How does an antibody hold a surface that is oily in one patch and positively charged in the next? Oily patches call for hydrophobic or aromatic side chains, while the charged ones call for negative partners and repel positive ones. Exposed strand edges add a third demand, because their backbone wants hydrogen bonds. The target here, a DUF3291 domain-containing protein from Actinomycetes, poses all three problems at one site.

Structures and binding effects alike are computed, taken from a structure prediction model's scoring of the interface, and nothing was measured.

Target sequence: MPGPVDPLDGPVVVSVTELLADHRRDLPGVVLKGLRMRMGWYAMPGAVGLWLWSLPAKGIGGSISVWASEDDLQRFVGLPHHVDIMKRYGTRSTVRSTKWCADKFEPNLVIERARIWITGRPT

Starting antibody Fv (H: heavy chain, L: light chain): VH: EVQLVESGGGLVQPGGSLRLSCAASGFTINRYAIHWVRQAPGKGLEWVASINTLFDKTYYADSVKGRFTISADTSKNTAYLQMNSLRAEDTAVYYCARGPLFISRTSGELSYWGQGTLVTVSS VL: DIQMTQSPSSLSASVGDRVTITCRASQSIYEDLAWYQQKPGKAPKLLIYSFDSLQSGVPSRFSGSRSGTDFTLTISSLQPEDFATYYCQQVYDTPSTFGQGTKVEIK

Modelled complex:
């Protein structure tokens, strides 16, 4: 999903977050909270792009987000809804994340690198 | 401009205590993780401790666990390292550094560093 | 704990040379590696994060690559200001660990 920032404006920071729920029954709640955060996406400062993803059979959910700057990403990480998700599920899940920068927003390259990271395959 | 300034280093006897301070400016410490990294004279870098004030998470190297305590005072925008039961092998330059917030178990890259403060533990 | 093994421990090179430094992780750390430069008497400076992402303000002659658990920092054309010690750091799991360092000396 595109954000409020024009993707042709230069470098971006990409963030990928994965949450592995200890119990698969927690995954619907994580998905619901992620969808609620997505509803506010178009108003988030510095937001360039967002994808939500899940592997329900494995109890895994996550996001791919693209930001105009590191400060914009850190503002998102500190949002009350995001913090609530992490505090609520932090003891009942394993969370991992990564980030990288790119000279410009290229959605196909973002998804390809994110898929490699999610599946754990070396490039 | 992002800056980190350490203070509180000095000469102390084995078994003694010191408290290091890391004064941050140009950002608020509850939007990032703060780390302490040390370097013994002529040696490499060793991660010591991390704090994520937004999630109230602290992490310690095994070599300091139980002896050192990392903390933060967000009203003063300052992180601290309380060092107790000091040993000769704790002699090092201690750096504070800033990293990203969004990682639970995973630390992040250390994009901004202070100048370091020397701690010497000697009879 | 994840051990990071750097090679070589030191090297000498001339201005203009292509320099390669390697760092091997004792287990998979995926893309979670950073490279730092440290000059004598100074704090480390971040060069590269996520194995290949160049930090803002770092010259493009620095690059990073990965093959499995082997990570490489490359300086395409060594400059006089690149005389320093270089460290890798895995940021995949606690405790975060650094390589032992590689000292680059100008001939």
């Amino acid at each position: 999903m595109p954000g409020p920032v024009d993707p042709l404006d230069g470098p971006v920071v990409v963030s990928v977050t994965e949450l592995l729920a200890d119990h698969r029954r927690d995954l619907p709640g994580v998905v619901l909270k992620g969808l609620r955060m997505r509803m506010g996406w178009y108003a988030m400062p510095g937001a360039v792009g967002l994808w939500l993803w899940s592997l329900p059979a494995k109890g895994i959910g996550g996001s791919i987000s693209v930001w105009a700057s590191e400060d914009d990403l850190q503002r998102f990480v500190g949002l009350p809804h995001h913090v609530d998700i992490m505090k609520r599920y932090g003891t009942r899940s394993t969370v991992r994340s990564t980030k990288w920068c790119a000279d410009k927003f290229e959605p196909n390259l973002v998804i390809e690198r994110a898929r490699i990271w999610i599946t754990g395959r070396p490039t | 401009e992002v800056q980190l300034v350490e203070s509180g280093g000095g000469l102390v006897q084995p078994g003694g205590s010191l408290r290091l301070s890391c004064a941050a400016s140009g950002f608020t410490i509850n939007r990032y993780a703060i780390h302490w990294v040390r370097q013994a004279p002529g040696k490499g870098l060793e991660w010591v401790a991390s704090i994520n004030t937004l999630f109230d998470k602290t992490y310690y190297a095994d070599s300091v666990k139980g002896r050192f305590t990392i903390s933060a005072d967000t009203s003063k925008n300052t992180a601290y390292l309380q060092m107790n039961s000091l040993r000769a092998e704790d002699t090092a330059v201690y750096y504070c550094a800033r990293g990203p917030l969004f990682i639970s178990r995973t630390s992040g890259e250390l994009s901004y560093w202070g100048q370091g403060t020397l701690v010497t533990v000697s009879s | 704990d994840i051990q990071m093994t750097q090679s070589p421990s030191s090297l000498s090179a001339s201005v203009g040379d292509r320099v390669t430094i390697t760092c091997r992780a004792s287990q998979s750390i995926y893309e979670d590696l950073a490279w730092y430069q440290q000059k004598p008497g100074k704090a480390p400076k971040l060069l590269i994060y996520s194995f290949d992402s160049l930090q803002s303000g770092v010259p493009s002659r620095f690059s990073g690559s990965r093959s499995g658990t082997d990570f490489t920092l490359t300086i395409s054309s060594l400059q006089p200001e690149d005389f320093a010690t270089y460290y890798c750091q895995q940021v995949y799991d606690t405790p975060s660990t650094f390589g032992q360092g590689t000292k680059v000396e100008i001939k």

Numbering runs sequentially along each chain. In the starting model, H:Leu54 and H:Phe55 (CDR-H2) cover target Val83, with Gly78 and Met86 beside it. H:Ser104 (CDR-H3) hydrogen-bonds to the backbone of target Val95. L:Asp52 (CDR-L2) pairs with target Arg113, and H:Glu109 (CDR-H3) with target Lys99. One awkward spot stands out: H:Arg31 (CDR-H1) lies close to target Arg75, positive against positive.

### Mutant 1: H:P100N/H:S104R

Both swaps fall in CDR-H3. H:Pro100 only grazes target Glu70, Gln74 and Lys99, while H:Ser104 hydrogen-bonds to the backbone of Val95 and rests against it.

Re: H:P100N/H:S104R on this binder, the prediction is that it binds the target more loosely. The running best stays as it was. The model finds no reliable placement for the new side chains, so there are no new contacts to read. Arginine's bulk may be hard to fit beside Val95, though the two swaps are not separated.

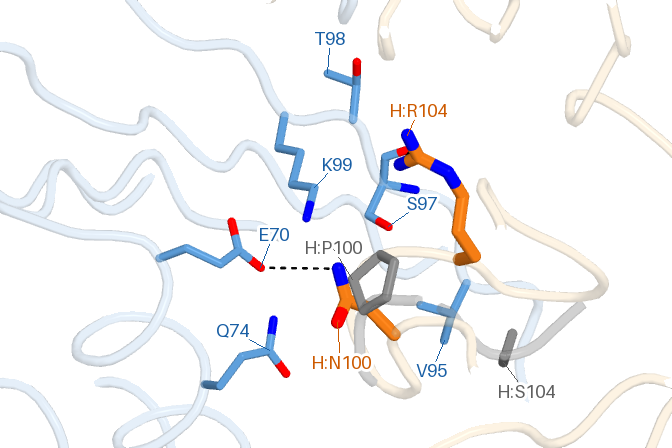
Close-up of H:P100N/H:S104R near target Gln74, Val95 and Lys99, with the old side chains gray, the new ones orange and the target's residues blue. These views use one predicted model apiece and draw its polar contacts as dashes; the text goes by what most predictions agree on, which may be fewer bonds.

### Mutant 2: H:L54F/L:S53Y

H:Leu54 (CDR-H2) covers target Gly78 and Val83. L:Ser53 (CDR-L2) sits against Trp100 and Cys101 and hydrogen-bonds to the backbone of Cys101.

There is reason to expect that H:L54F/L:S53Y makes predicted binding to the target much weaker. Neither swap is kept. Again the model offers no trustworthy pose. Both new side chains are larger, so crowding is a plausible cause, but the pair cannot be untangled.

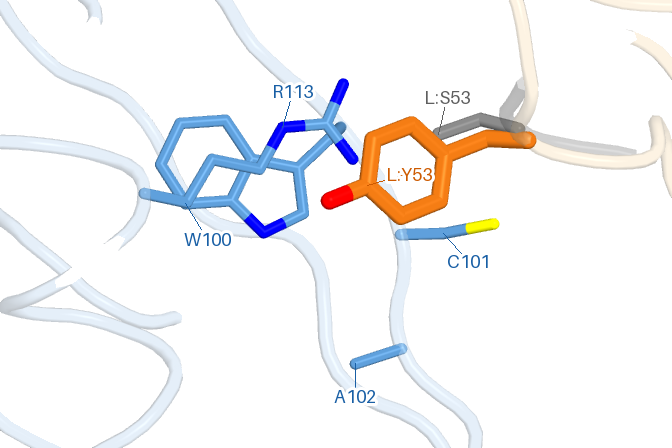
Close-up of L:S53Y, laid onto the earlier design's pose, near target Trp100, Cys101 and Arg113.

### Mutant 3: L:S50T

L:Ser50 (CDR-L2) hydrogen-bonds through its side chain to the backbone of target Lys99, lies against Trp100, and uses its own backbone to hydrogen-bond to Arg113.

If L:S50T is introduced, the predicted verdict for binding is a large improvement. The swap is carried forward. Threonine keeps the hydrogen bond to the Lys99 backbone and now rests against Lys99 itself, while the contacts with Trp100 and Arg113 drop out of this model. The likely gain is threonine's extra methyl group, which adds surface without giving up the hydroxyl.

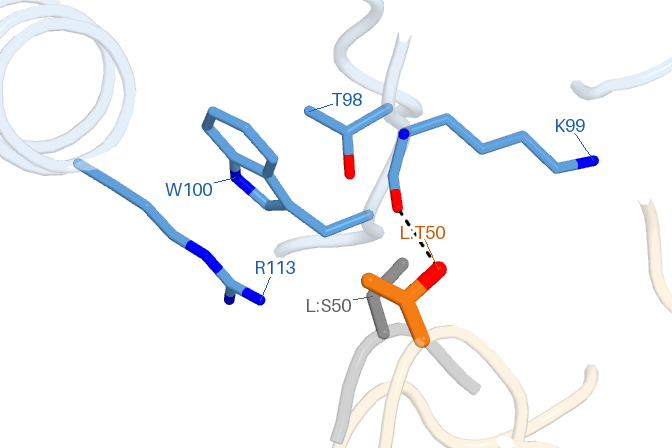
Close-up of L:S50T near target Lys99, Trp100 and Arg113.

### Mutant 4: L:E31Q/L:T94R

L:Glu31 (CDR-L1) forms a salt bridge with target Arg113. L:Thr94 (CDR-L3) has no lasting contact with the target.

For the L:E31Q/L:T94R variant, binding to the target probably improves, according to the model. Both swaps join the running best. L:Gln31 only brushes Thr98, Arg113 and Trp117, L:Arg94 touches nothing steadily, and L:Tyr30 loses its packing on Arg121. These contacts do not explain the gain, and neither swap can claim it alone.

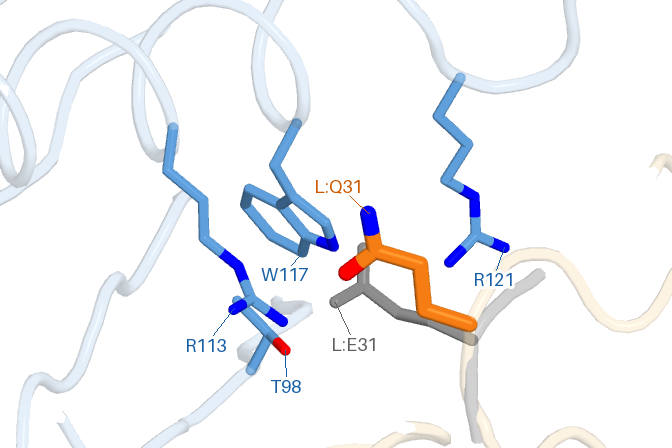
Close-up of L:E31Q near target Thr98, Arg113 and Trp117.

### Mutant 5: L:Y92S

L:Tyr92 sits in CDR-L3. In the running best it makes no steady contact with the target.

In silico, the predicted affinity of the L:Y92S variant declines relative to the running best, and the tyrosine stays. L:Ser92 makes no steady contact either, so the contacts leave the loss unexplained.

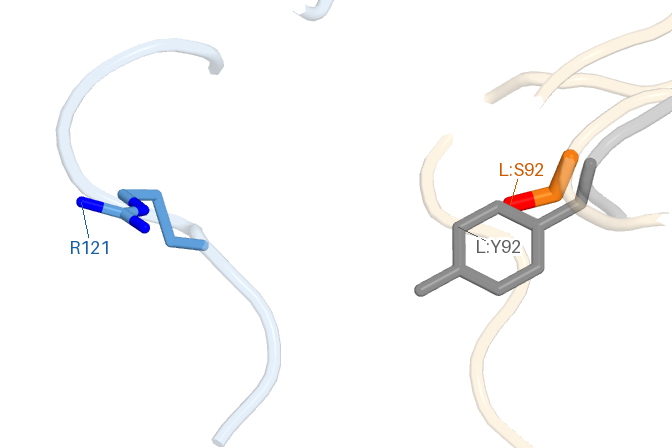
Close-up of L:Y92S near target Arg121.

### Mutant 6: H:S104T

Back to CDR-H3, where H:Ser104 now rests against target Val95.

Relative to the running best, H:S104T makes the binder an equivalent binder of the target, as modelled. Serine is retained. H:Thr104 leans on Ser97 instead of Val95. Serine and threonine are both small and carry a hydroxyl, which probably explains why so little changes.

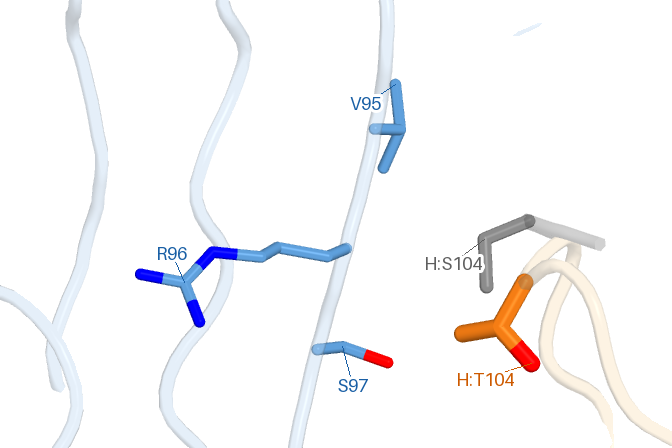
Close-up of H:S104T near target Val95, Arg96 and Ser97.

### Mutant 7: H:F55Y/H:S107A/L:R94T

H:Phe55 (CDR-H2) packs against target Val83, Met86 and Lys87. H:Ser107 (CDR-H3) and L:Arg94 (CDR-L3) have no steady contact. The last swap restores the starting threonine.

Re: H:F55Y/H:S107A/L:R94T on this binder, the prediction is far looser binding to the target. All three swaps are dropped. Yet H:Tyr55 gains hydrogen bonds to His82 and to the backbone of Val77, H:Asp56 pairs with Lys87, and L:Gln31 hydrogen-bonds to Arg113. The only listed loss elsewhere is L:Tyr49 against Cys101. The contacts do not account for the result, and no single swap can be blamed.

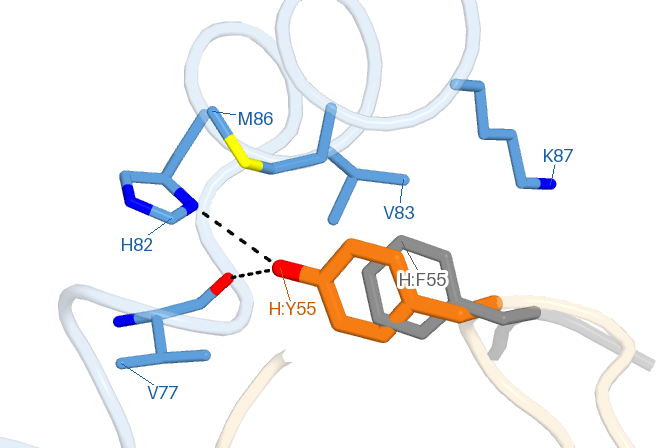
Close-up of H:F55Y near target Val77, His82 and Met86.

### Mutant 8: H:Y32V

H:Tyr32 (CDR-H1) hydrogen-bonds to target Asp71 and packs on Gln74.

There is reason to expect that H:Y32V makes predicted binding to the target much weaker. Tyrosine stays. H:Val32 has no steady contact. The backbone hydrogen bond from H:Leu101 to Gln74 goes too, as does L:Tyr49's packing on Cys101. Valine cannot hydrogen-bond through its side chain, which likely matters beside polar Asp71 and Gln74.

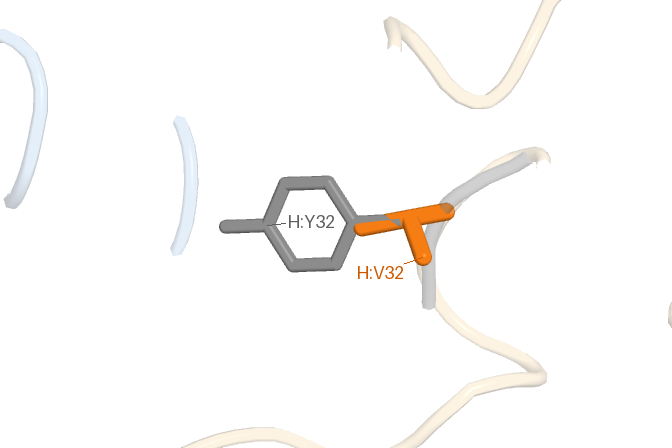
Close-up of H:Y32V, with the old binder laid onto the new pose and no target residue close enough to be drawn.

### Mutant 9: H:R31I/H:I103T/L:D32G

H:Arg31 (CDR-H1) hydrogen-bonds to the backbone of target Arg75 and Gly78. H:Ile103 (CDR-H3) packs on Met86, and L:Asp32 (CDR-L1) has no steady contact.

If H:R31I/H:I103T/L:D32G is introduced, the predicted verdict for binding is improvement. All three swaps are carried forward. The binder shifts on the target: H:Ile31 meets Val83, H:Leu54 reaches Lys87, and H:Phe55 reaches Gly90 and Val95. H:Thr103 only skims the strand at Val95 to Ser97, and H:Tyr32 loses its contacts with Asp71 and Gln74. An oily isoleucine suits Val83 and takes a positive charge away from Arg75, a plausible help, but the three swaps are not separated.

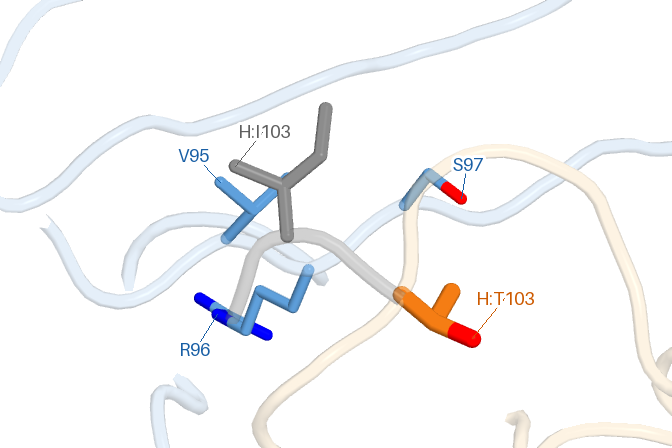
Close-up of H:I103T, with the old binder laid onto the new pose, near target Val95, Arg96 and Ser97.

### Mutant 10: L:Y92L

In the shifted pose, L:Tyr92 (CDR-L3) hydrogen-bonds to the backbone of target Gly120 and packs on Gly120 and Pro122.

For the L:Y92L variant, predicted binding to the target probably deteriorates sharply. Tyrosine stays again. L:Leu92 has no steady contact, and hydrogen bonds from H:Lys57 to the Ser93 backbone and from L:Gln31 to the Arg113 backbone disappear. New packing by H:Tyr32, L:Tyr30 and L:Tyr49 does not make up for this. Leucine is oily but has neither ring nor hydroxyl, the likely shortfall.

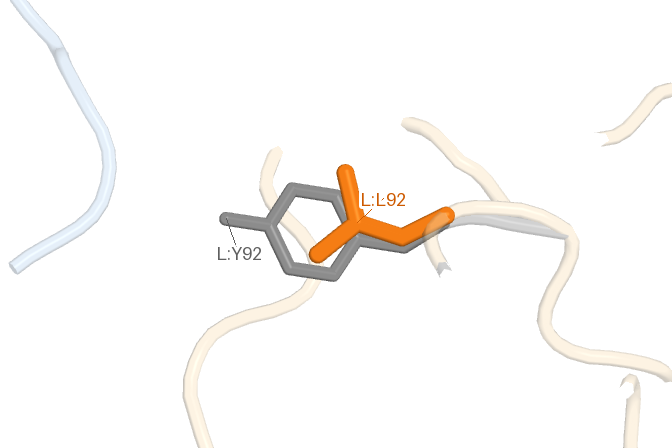
Close-up of L:Y92L, with the old binder laid onto the new pose and no target residue close enough to be drawn.

### Mutant 11: H:T53Y/H:S104L/H:T106Y

H:Thr53 (CDR-H2) just grazes target Lys87. In CDR-H3, H:Ser104 hydrogen-bonds to the Val95 backbone through both its side chain and its own backbone, while H:Thr106 has no steady contact.

In silico, the predicted affinity of the H:T53Y/H:S104L/H:T106Y variant falls far below the running best. None of the swaps is kept. The pose shifts, and none of the three new side chains holds a steady contact. H:Ile31 also leaves Val83, and H:Phe55 leaves Val95. Leucine's side chain cannot replace serine's hydrogen bond, a probable contributor in a combined change.

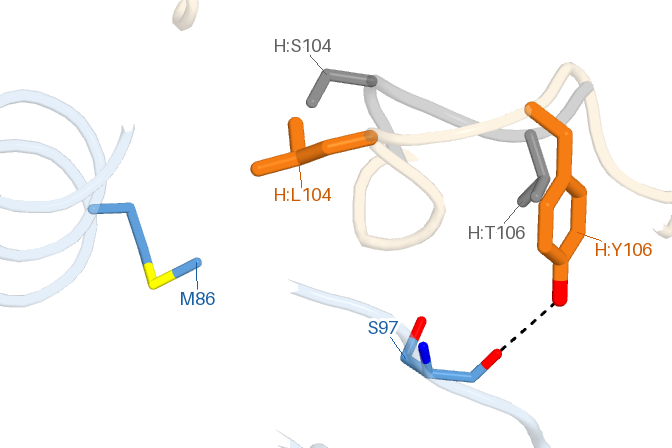
Close-up of H:S104L/H:T106Y, with the old binder laid onto the new pose, near target Met86 and Ser97.

### Mutant 12: H:F102Y/L:Y49L/L:S53K

H:Phe102 (CDR-H3) packs among target Val77, His82 and Met86. L:Tyr49 (framework) lies on Lys99, and L:Ser53 (CDR-L2) packs on Cys101 and hydrogen-bonds to its backbone.

Relative to the running best, H:F102Y/L:Y49L/L:S53K makes the binder a far poorer predicted binder of the target. The swaps are discarded. The model gives no dependable pose, so neither the cause nor the culprit can be read.

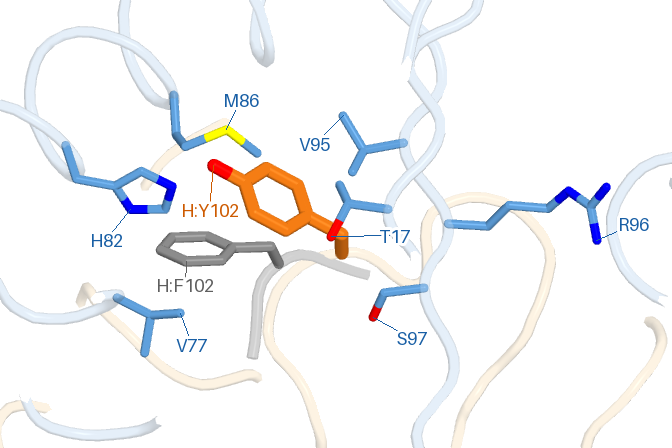
Close-up of H:F102Y, laid onto the earlier design's pose, near target Val77, His82 and Met86.

### Mutant 13: L:D52S

L:Asp52 (CDR-L2) holds target Arg113 in a salt bridge.

Re: L:D52S on this binder, the prediction is far looser binding to the target. Aspartate stays. No reliable pose emerges for L:Ser52. Serine is neutral, so it cannot offer Arg113 an opposite charge, and that is the likely reason.

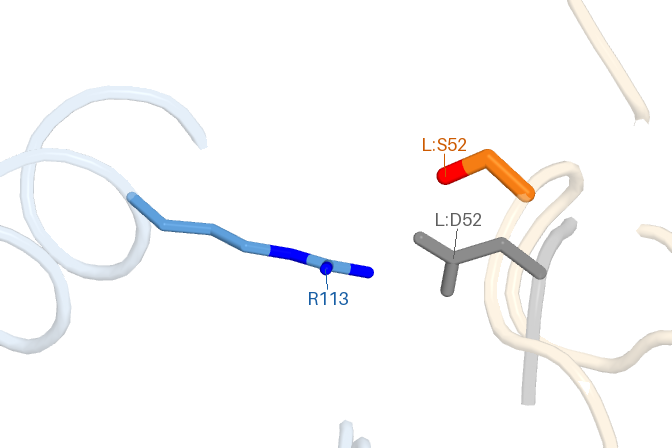
Close-up of L:D52S near target Arg113.

### Mutant 14: L:F51L

Next door in CDR-L2, L:Phe51 makes only a glancing contact with target Arg113.

There is reason to expect that L:F51L makes predicted binding to the target stronger. The swap is carried forward. L:Leu51 grazes Arg113 in the same way, and L:Gln31 loses its hydrogen bond to the Arg113 backbone. Nothing in these contacts explains the gain.

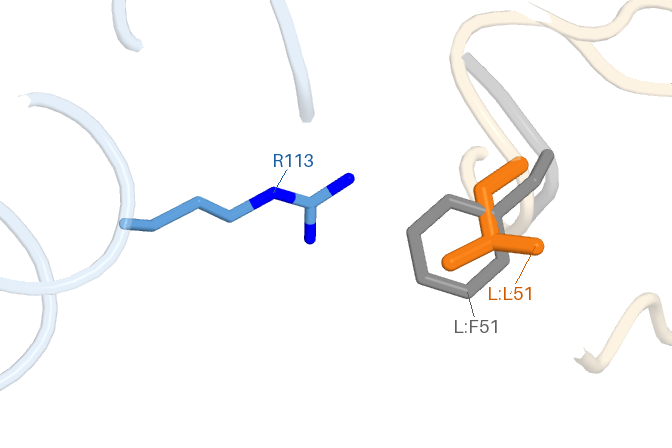
Close-up of L:F51L near target Arg113.

### Mutant 15: H:Y32H/H:L101F

H:Tyr32 (CDR-H1) now hydrogen-bonds to target Gln74. H:Leu101 (CDR-H3) packs on Val77 and hydrogen-bonds to Ser97 through its backbone.

If H:Y32H/H:L101F is introduced, the predicted verdict for binding is no change. The running best keeps its tyrosine and leucine. H:His32 preserves the hydrogen bond to Gln74, and H:Phe101 keeps its contacts and adds Leu73. Elsewhere, some contacts near Val83 and Val95 appear while others at Ser93 and Val95 vanish. Histidine, unlike valine, can still hydrogen-bond here, which may be why the pair is tolerated.

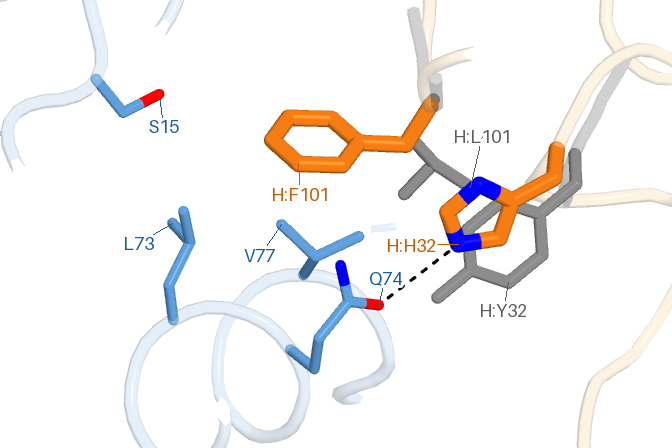
Close-up of H:Y32H/H:L101F near target Leu73, Gln74 and Val77.

### Mutant 16: H:T103N

H:Thr103 (CDR-H3) lightly touches target Val95 and Ser97.

For the H:T103N variant, predicted binding to the target probably persists unchanged. Threonine stays. H:Asn103 still brushes Val95. One small polar side chain replaces another at a light contact, so a small effect is unsurprising.

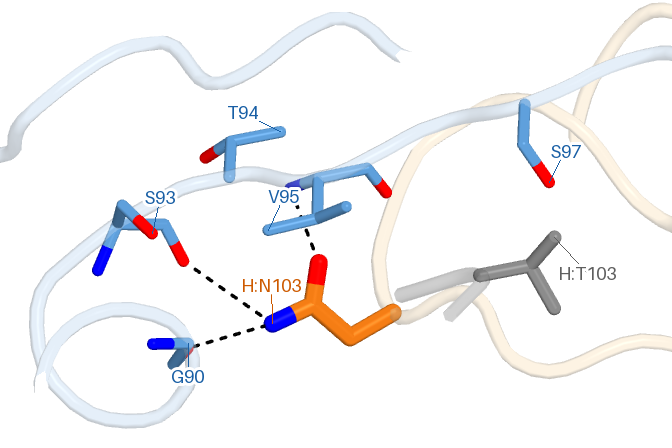
Close-up of H:T103N near target Ser93, Val95 and Ser97.

### The design that emerges

The overall best is the design after mutant 14, carrying H:R31I/H:I103T and L:E31Q/L:D32G/L:S50T/L:F51L/L:T94R. It is predicted to bind far better than the start, with a confidently modelled interface.

Final design: VH: EVQLVESGGGLVQPGGSLRLSCAASGFTINIYAIHWVRQAPGKGLEWVASINTLFDKTYYADSVKGRFTISADTSKNTAYLQMNSLRAEDTAVYYCARGPLFTSRTSGELSYWGQGTLVTVSS VL: DIQMTQSPSSLSASVGDRVTITCRASQSIYQGLAWYQQKPGKAPKLLIYTLDSLQSGVPSRFSGSRSGTDFTLTISSLQPEDFATYYCQQVYDRPSTFGQGTKVEIK

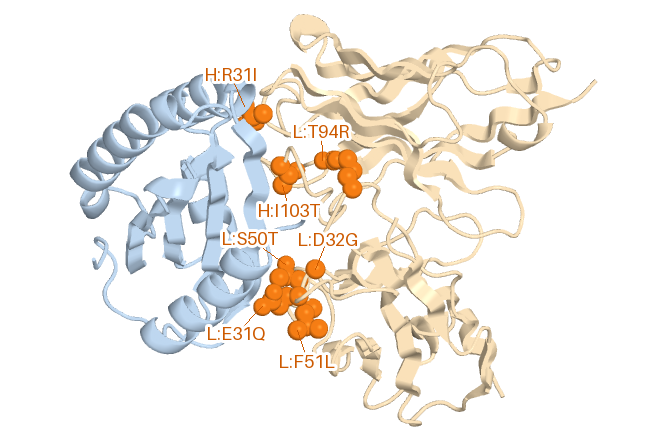
The whole final complex, with the target pale blue, the binder pale orange and the side chains that differ from the start shown as orange spheres.

### What this target wants from a binder

The predictions favor a negative side chain at L:52, facing target Arg113. A salt bridge there is not valuable everywhere, though: L:Glu31 also reached Arg113, yet its loss came within an improving pair.

They favor tyrosine at L:92, against Gly120 and Pro122, over both serine and leucine. At H:32, near Gln74, they favor a side chain that can hydrogen-bond. Tyrosine serves, histidine is tolerated alongside H:L101F, and valine is not.

Along the strand, small hydroxyl side chains do well. Threonine beats serine at L:50, beside Lys99, while the two are equivalent at H:104, beside Val95. Arginine and leucine at H:104 appear only in losing combinations, as do tyrosine and lysine at L:53, so bulk at these positions is a risk, not a proven fault.

Over the oily patch of Val77, Val83 and Met86, the running best relies on H:Phe55 and H:Phe102. Tyrosine at either position has been seen only in losing combinations. Isoleucine at H:31 looks preferable to a positive charge near Arg75, though it arrived with two other swaps.

H:103 accepts threonine or asparagine. Leucine is favored over phenylalanine at L:51, for reasons the contacts do not show.